The target is a bacterial multi-ubiquitin domain-containing protein: MNVEAKQSDHGAAVAELAGQKFFINIEGQEYLWNKPTITVQEIRQLGNLPTDMPVVCEDVEGRERTLAEDEIVTIKPGHRHGRAPKYKRG

The starting binder is a nanobody (VHH): QVQLQESGGGLVQAGGSLRLSCAASGRTDSLDAMGWFRQAPGKEREFVAAVSWSSGSTYYADSVKGRFTISRDNAKNTVFLQMNSLKPEDTAVYYCAGLARPKGFPGSVKIMYWGKGTQVTVSS

In silico complex, binder last:
Amino acid sequence: MNVEAKQSDHGAAVAELAGQKFFINIEGQEYLWNKPTITVQEIRQLGNLPTDMPVVCEDVEGRERTLAEDEIVTIKPGHRHGRAPKYKRG
Amino acid sequence: QVQLQESGGGLVQAGGSLRLSCAASGRTDSLDAMGWFRQAPGKEREFVAAVSWSSGSTYYADSVKGRFTISRDNAKNTVFLQMNSLKPEDTAVYYCAGLARPKGFPGSVKIMYWGKGTQVTVSS
């Protein structure tokens, strides 16, 4: 492929936009997703998260939950996802 | 950095029309498409329409097909949303968005930039 590969835009990729009804927040960035569910591995790939840290979900009240590695996550409004913060006293 | 500025919102009676504009400024070469989303009070933000830069193809949510038309100014980084046959259900803040496809991930679209939003109110 030549220099024109930098365009990265294809009709097929944009065509999926009409089916992209779900917003998922991963470390402050918003993505459109075409299904009501997403796996933890997909969250890592989409957000470019490290494979050696757990993925967490934070609900609208700020409560964090560590997601199981084989979990299929239901996308919910206002929930945020990301790598587990490193919590230590002090 | 890209800045998006919407205009054209307002109050209109049901059955009426409005035309929204979104001007993009800055470095737009990172965008693959531009589009419109909307958010009614107490509801989730939802996709409305988009136009691809490379193909010119247009895409619409089912709720607006046949009533809304998205277009692009060929000479400028401006997109328009012509909204006809407006219904009270179309009442929302409308946001322009700059969109990109995440490299190597065909199942998603990243929202790179949001506009500030413009209010559209459709009275009964």

The site spans a target helix bearing V14, L17 and A18, a strand from Q29 to W33 with F23 nearby, and a second helix bearing E42, Q45 and L46. The nanobody's CDR3 loop pairs with the strand through backbone hydrogen bonds, while its framework and CDR2 cover F23 and the first helix. Both chains are numbered sequentially, not by an antibody scheme.

All structures and binding effects here are computed, and none is an experimental observation. Each variant carries replacements in the nanobody and is compared with the baseline, the best design up to that point.

S55P with I111L is predicted to bind more weakly. In CDR3, I111 rests against target F23, E30 and L32 and shares a backbone hydrogen bond with E30, while S55 in CDR2 only grazes target G11. The variant has no reliable pose. Leucine may suit the strand less well than β-branched isoleucine, or proline may distort CDR2.

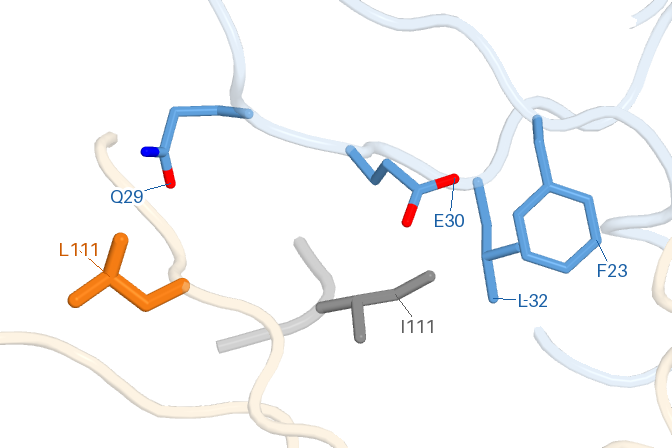
I111L laid onto the baseline pose near target F23, E30 and L32, with the old side chain gray, the new one orange and target residues blue. Each close-up shows one of several predicted models, with close polar atoms joined by dashes; the discussion ignores those that don't recur across predictions.

D32G, F105V and G107D together leave predicted binding essentially unchanged, and the baseline stands. In a shifted pose, V105 keeps the phenylalanine's contacts with target W33, Q45 and L46 but not E42. D107 meets target N34 and gives up the glycine's backbone bond to Q20, and the binder's S108 loses its bond to the target L32 backbone. Position 32, in CDR1, makes no steady contact.

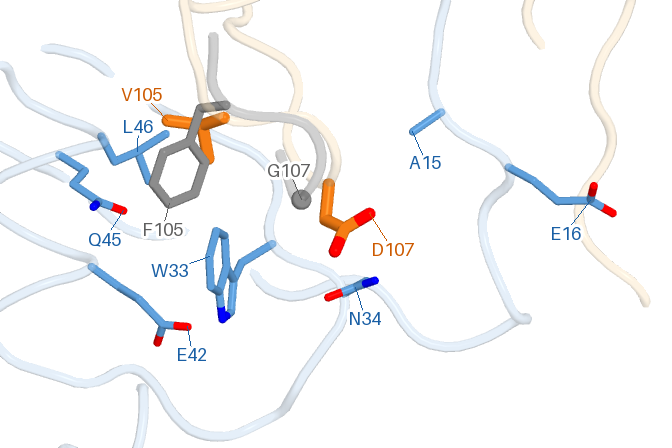
F105V and G107D near target W33, N34, E42, Q45 and L46.

S52R with V109T brings a large predicted loss. In the baseline, S52 touches target V14, and V109 lies against L17 and L32 while pairing with the L32 backbone. The variant cannot be placed with confidence, perhaps because threonine puts a hydroxyl into a nonpolar contact or because arginine crowds the helix.

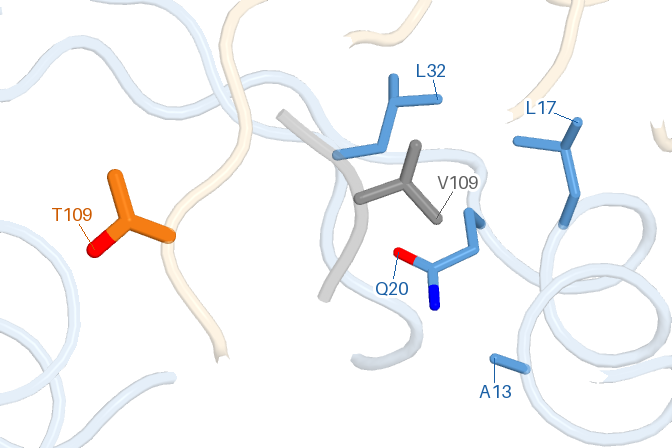
V109T laid onto the baseline pose near target L17 and L32.

S52E with S108T is computed to be favorable and becomes the baseline. E52 gives up the serine's contact with target V14. T108 stays against target W33 but loses both L46 and the hydrogen bond to the L32 backbone. The contacts, which only diminish, do not explain the gain.

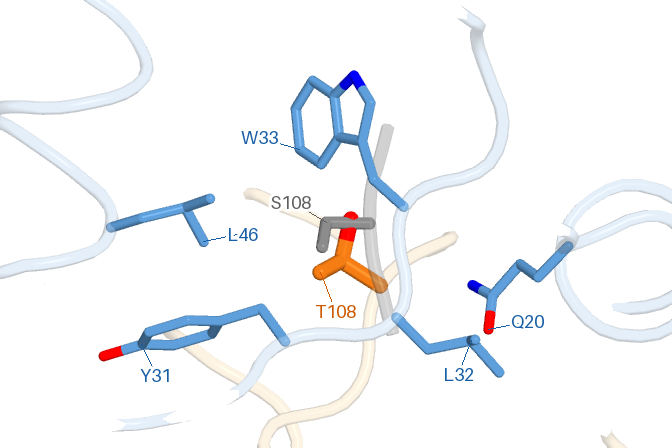
S108T near target L32, W33 and L46.

K110L with Y113D, both in CDR3, is predicted to bind much more weakly. Leucine lies against target Q29 and Y31 as lysine does, but without its charged tip, and position 113 has no steady partner. The pose shifts: T108 gains a bond to the target L32 backbone, while the binder's F47, Y59 and I111 lose contact with L32, L17 and Y31, respectively.

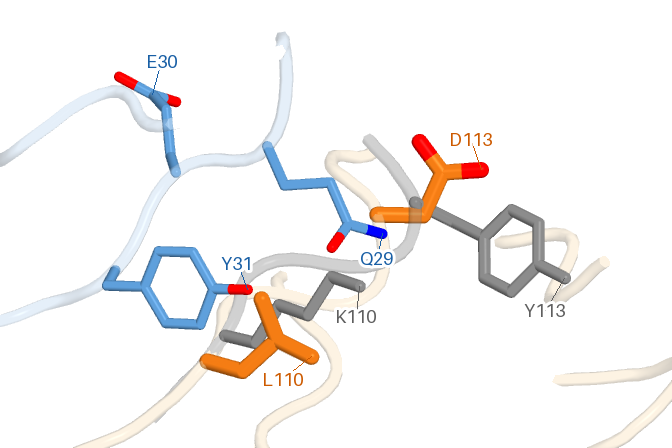
K110L and Y113D near target Q29, E30 and Y31.

For S55N with P106L, the result is a predicted loss. Neither new side chain holds a contact, and P106 itself only brushes target A13. The pose shifts, again gaining the T108 bond while separating F47 from target L32 and I111 from target Y31. Proline's rigidity may help shape CDR3, though S55N could also be responsible.

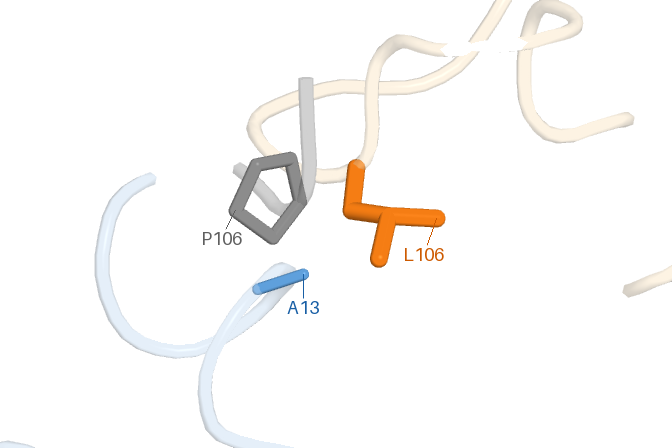
P106L near target A13.

T58V, R101T and I111R together are computed to be strongly unfavorable, with no dependable pose. T58 and R101 have no steady partners in the baseline, whereas I111 lies against target F23, E30 and Y31. A long, charged side chain in that partly aromatic setting is a plausible cause.

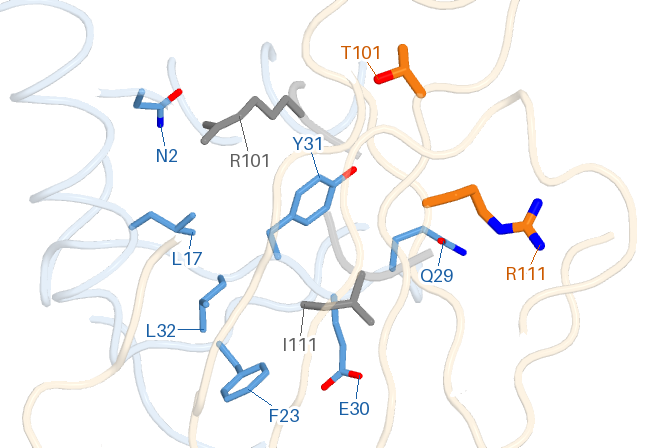
I111R and R101T laid onto the baseline pose, with target F23, E30, Y31 and L32.

Combining T108K, K110L and Y113D gives a large predicted loss. T108 and K110 normally meet target W33, Q29 and Y31 along the strand, but this variant finds no trustworthy placement. The other two replacements have already fared badly as a pair, so the result says little about T108K.

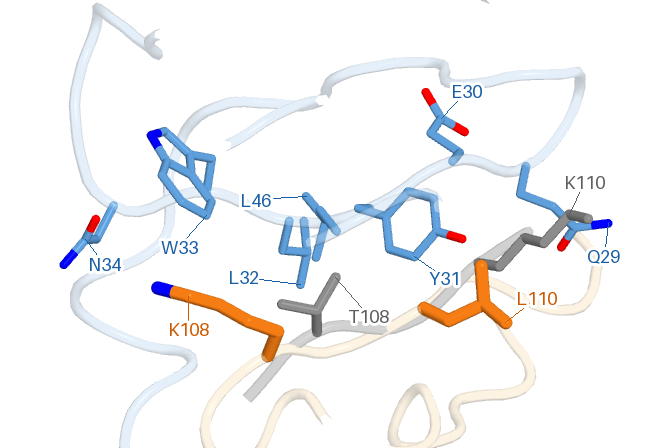
T108K and K110L beside the target strand from Q29 to W33.

S57A, Y59I and G107L yield a variant predicted to bind far more weakly, in a different pose. L107 lacks the glycine's backbone bond to target Q20. In CDR2, I59 keeps target V14 but trades L17 for A18, and A57 makes only glancing contacts. A bulky residue at 107 may disturb the loop, but its effect is not isolated.

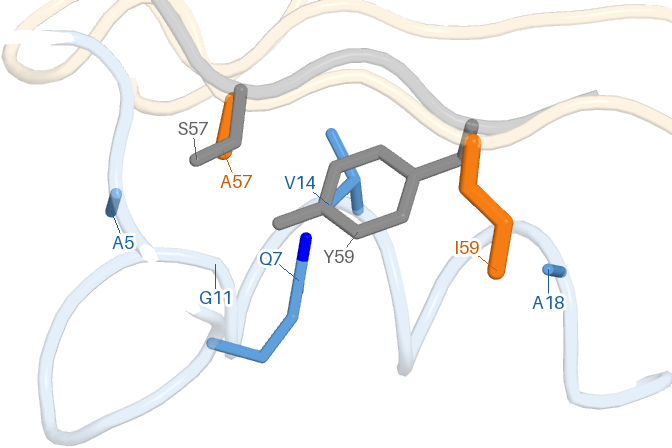
Y59I and S57A near target G11, V14 and A18, with the old binder laid onto the new pose.

E52T with S55I is computed to be highly unfavorable. Neither CDR2 position has a steady contact before or after. The pose nevertheless shifts, and F47 leaves target L32 as T108 bonds to that residue's backbone. This bond keeps appearing in variants with predicted losses, so it is evidently not enough to improve the interface.

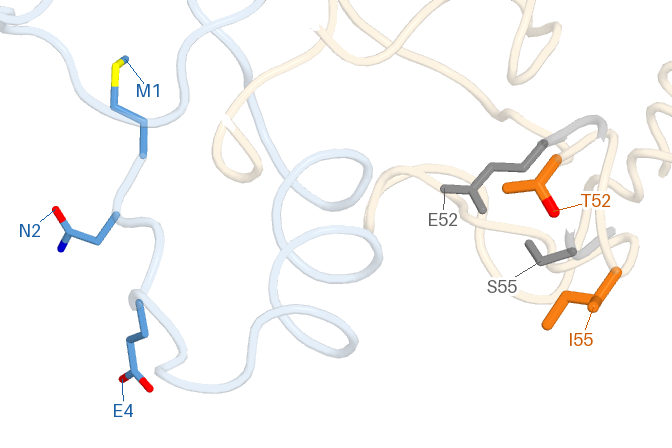
E52T and S55I with target M1, N2 and E4.

A large predicted loss follows from E52I, G56N and F105L, and the pose becomes uncertain. Only F105 has steady baseline contacts, spanning target W33, E42, Q45 and L46. Leucine lacks its flat aromatic face, but the earlier tolerance of a variant containing valine leaves the CDR2 changes equally suspect.

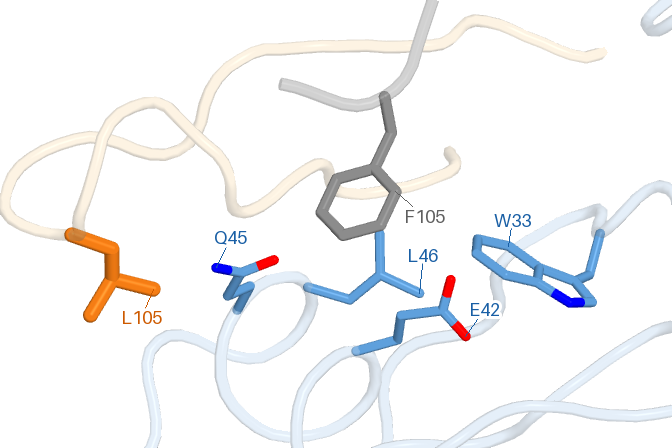
F105L laid onto the baseline pose near target W33, E42, Q45 and L46.

Y59W with F105K is predicted to bind much more weakly and has no well-defined pose. Tryptophan may be too large where Y59 meets target V14 and L17, and lysine brings a charge to the patch that F105 covers at target W33 and L46.

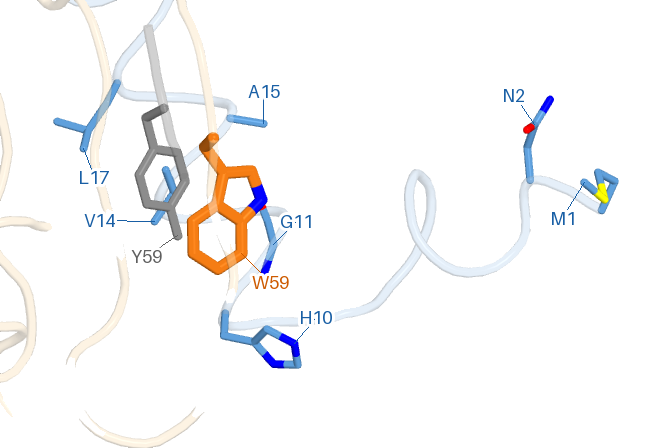
Y59W near target V14, A15 and L17.

E52R, F105L and V109L are together computed to be very unfavorable. No reliable pose emerges. The variant alters two nonpolar anchors, F105 by target W33 and V109 by target L17 and L32, and also reverses the charge at 52, so the cause cannot be singled out.

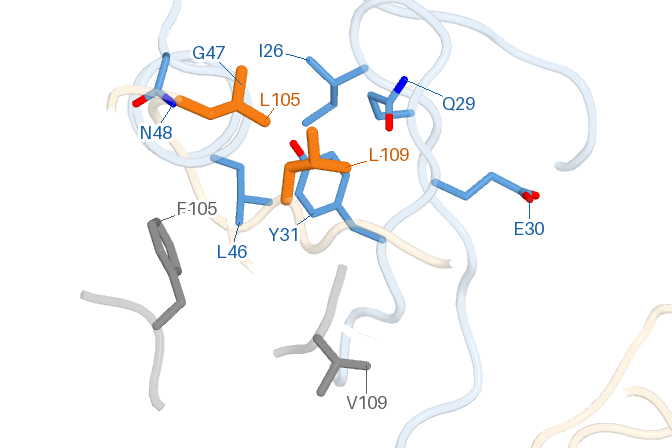
V109L and F105L laid onto the baseline pose, with target Q29, Y31 and L46.

Y59H, T108K and Y113D produce a predicted gain, and all three enter the baseline. H59 touches target G11, V14 and A15 but leaves L17. K108 keeps target W33 and reaches L46, plausibly through its long hydrocarbon stem, while D113 makes no steady contact. In the shifted pose, the binder's G104 gains a backbone bond to target Q45, although F47 loses L32 and I111 loses F23 and Y31. T108K and Y113D fared badly alongside K110L, which suggests that keeping K110, adding H59, or both make the difference.

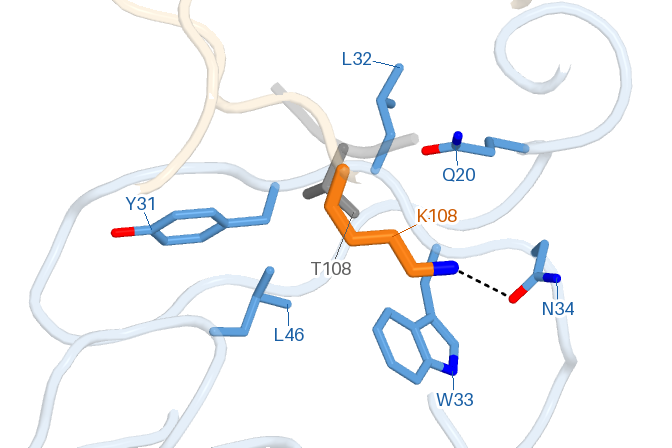
T108K near target W33, N34 and L46.

S57L with F105I is predicted to bind more weakly. I105 keeps target Q45 and L46 but loses W33, possibly a real cost, and L57 merely skims target H10 and V14. The binder's G107 regains its bond to Q20, but G104 loses its bond to Q45 and P102 leaves L46.

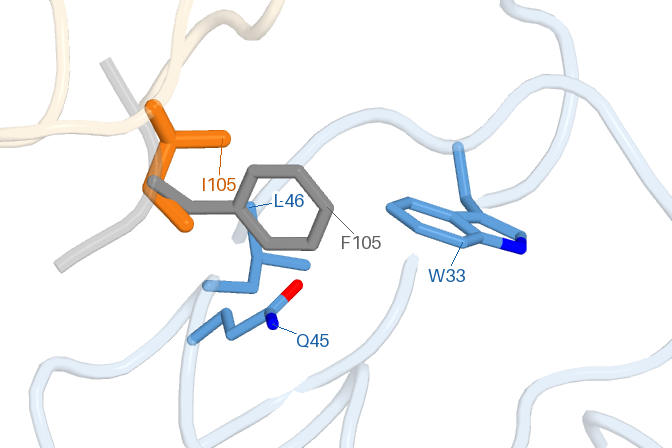
F105I near target W33, Q45 and L46.

D29F with K110L incurs a large predicted loss. Position 29, in CDR1, has no steady partner, and L110 preserves the contacts with target Q29 and Y31, so the contacts offer no explanation. Every variant containing K110L has lost heavily, which suggests that lysine's charge or reach matters, although the replacement is never tested alone.

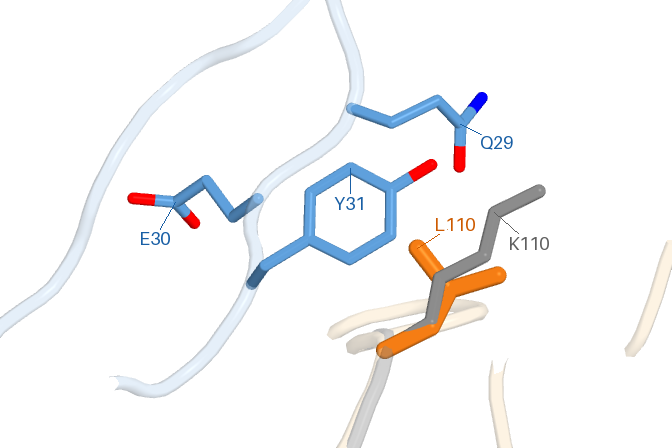
K110L near target Q29, E30 and Y31.

P102S, G104P and K110R are computed to be strongly unfavorable in combination. R110 hydrogen-bonds to target Q29 and keeps Y31, and F105, G107 and K108 pick up target E42, Q20 and N34. However, S102 loses target Y31 and most of its contact with L46, which K108 also leaves, and P104 touches Q45 without the backbone bond. Moving a proline within CDR3 may cost more than the new contacts repay.

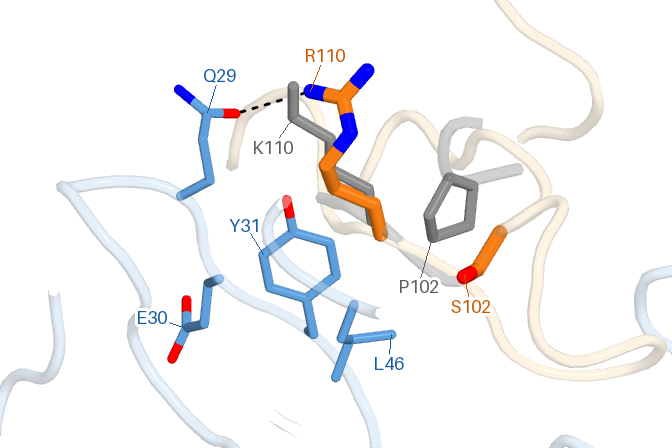
K110R and P102S near target Q29, Y31 and L46.

R101W with G104S is predicted to bind more tightly and is carried forward. S104 keeps the backbone bond to target Q45, adds a side-chain bond to the Q45 backbone and touches N48. W101 has no steady contact, where arginine only grazed target D9 and A13. G107 regains its bond to Q20, while P102 leaves L46. The serine hydroxyl is the more evident explanation, but the two effects are not separated.

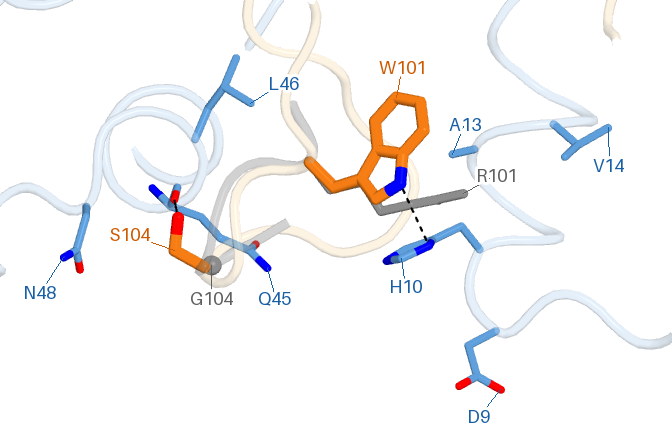
G104S and R101W with target A13, Q45, L46 and N48.

This last variant is the best overall. It carries S52E, Y59H, R101W, G104S, S108K and Y113D, has a confidently modelled interface and is predicted to bind far more tightly than the start.

Its sequence is: QVQLQESGGGLVQAGGSLRLSCAASGRTDSLDAMGWFRQAPGKEREFVAAVEWSSGSTHYADSVKGRFTISRDNAKNTVFLQMNSLKPEDTAVYYCAGLAWPKSFPGKVKIMDWGKGTQVTVSS

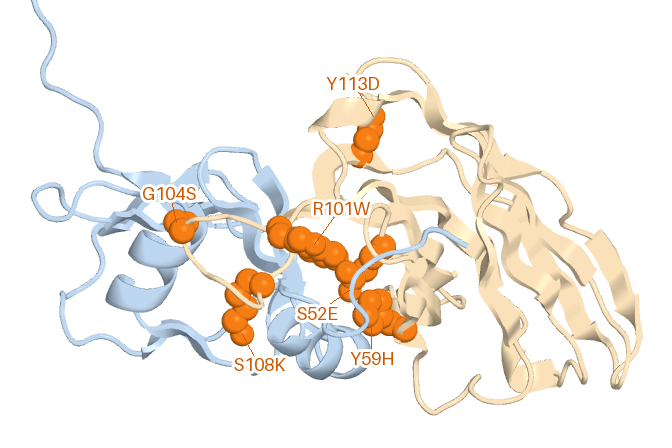
The final complex, with the target pale blue, the binder pale orange and side chains that differ from the start shown as orange spheres.

The predictions favor a binder that pairs with the target's strand, with the β-branched V109 and I111 making backbone bonds to L32 and E30. Lysines at 108 and 110 lay their stems against target W33 and Y31 and form hydrogen bonds with N34 and Q29. At the second helix, the preferred arrangement is a small hydroxyl side chain at 104 for Q45 and a nonpolar one at 105, with phenylalanine spanning W33 to L46. G107 supplies a backbone bond to target Q20. The binder's framework residues F37, R45 and W114 cover target F23, while F47 and a modest ring at 59 cover the first helix.

The changes to avoid, with the caution that all were tested in combination, are leucine at 110, substitutions at 109 or 111, removal of the prolines at 102 and 106, and loss of the glutamate at 52, even though it has no steady contact. An added hydrogen bond is no guarantee of a predicted gain when the surrounding packing gives way.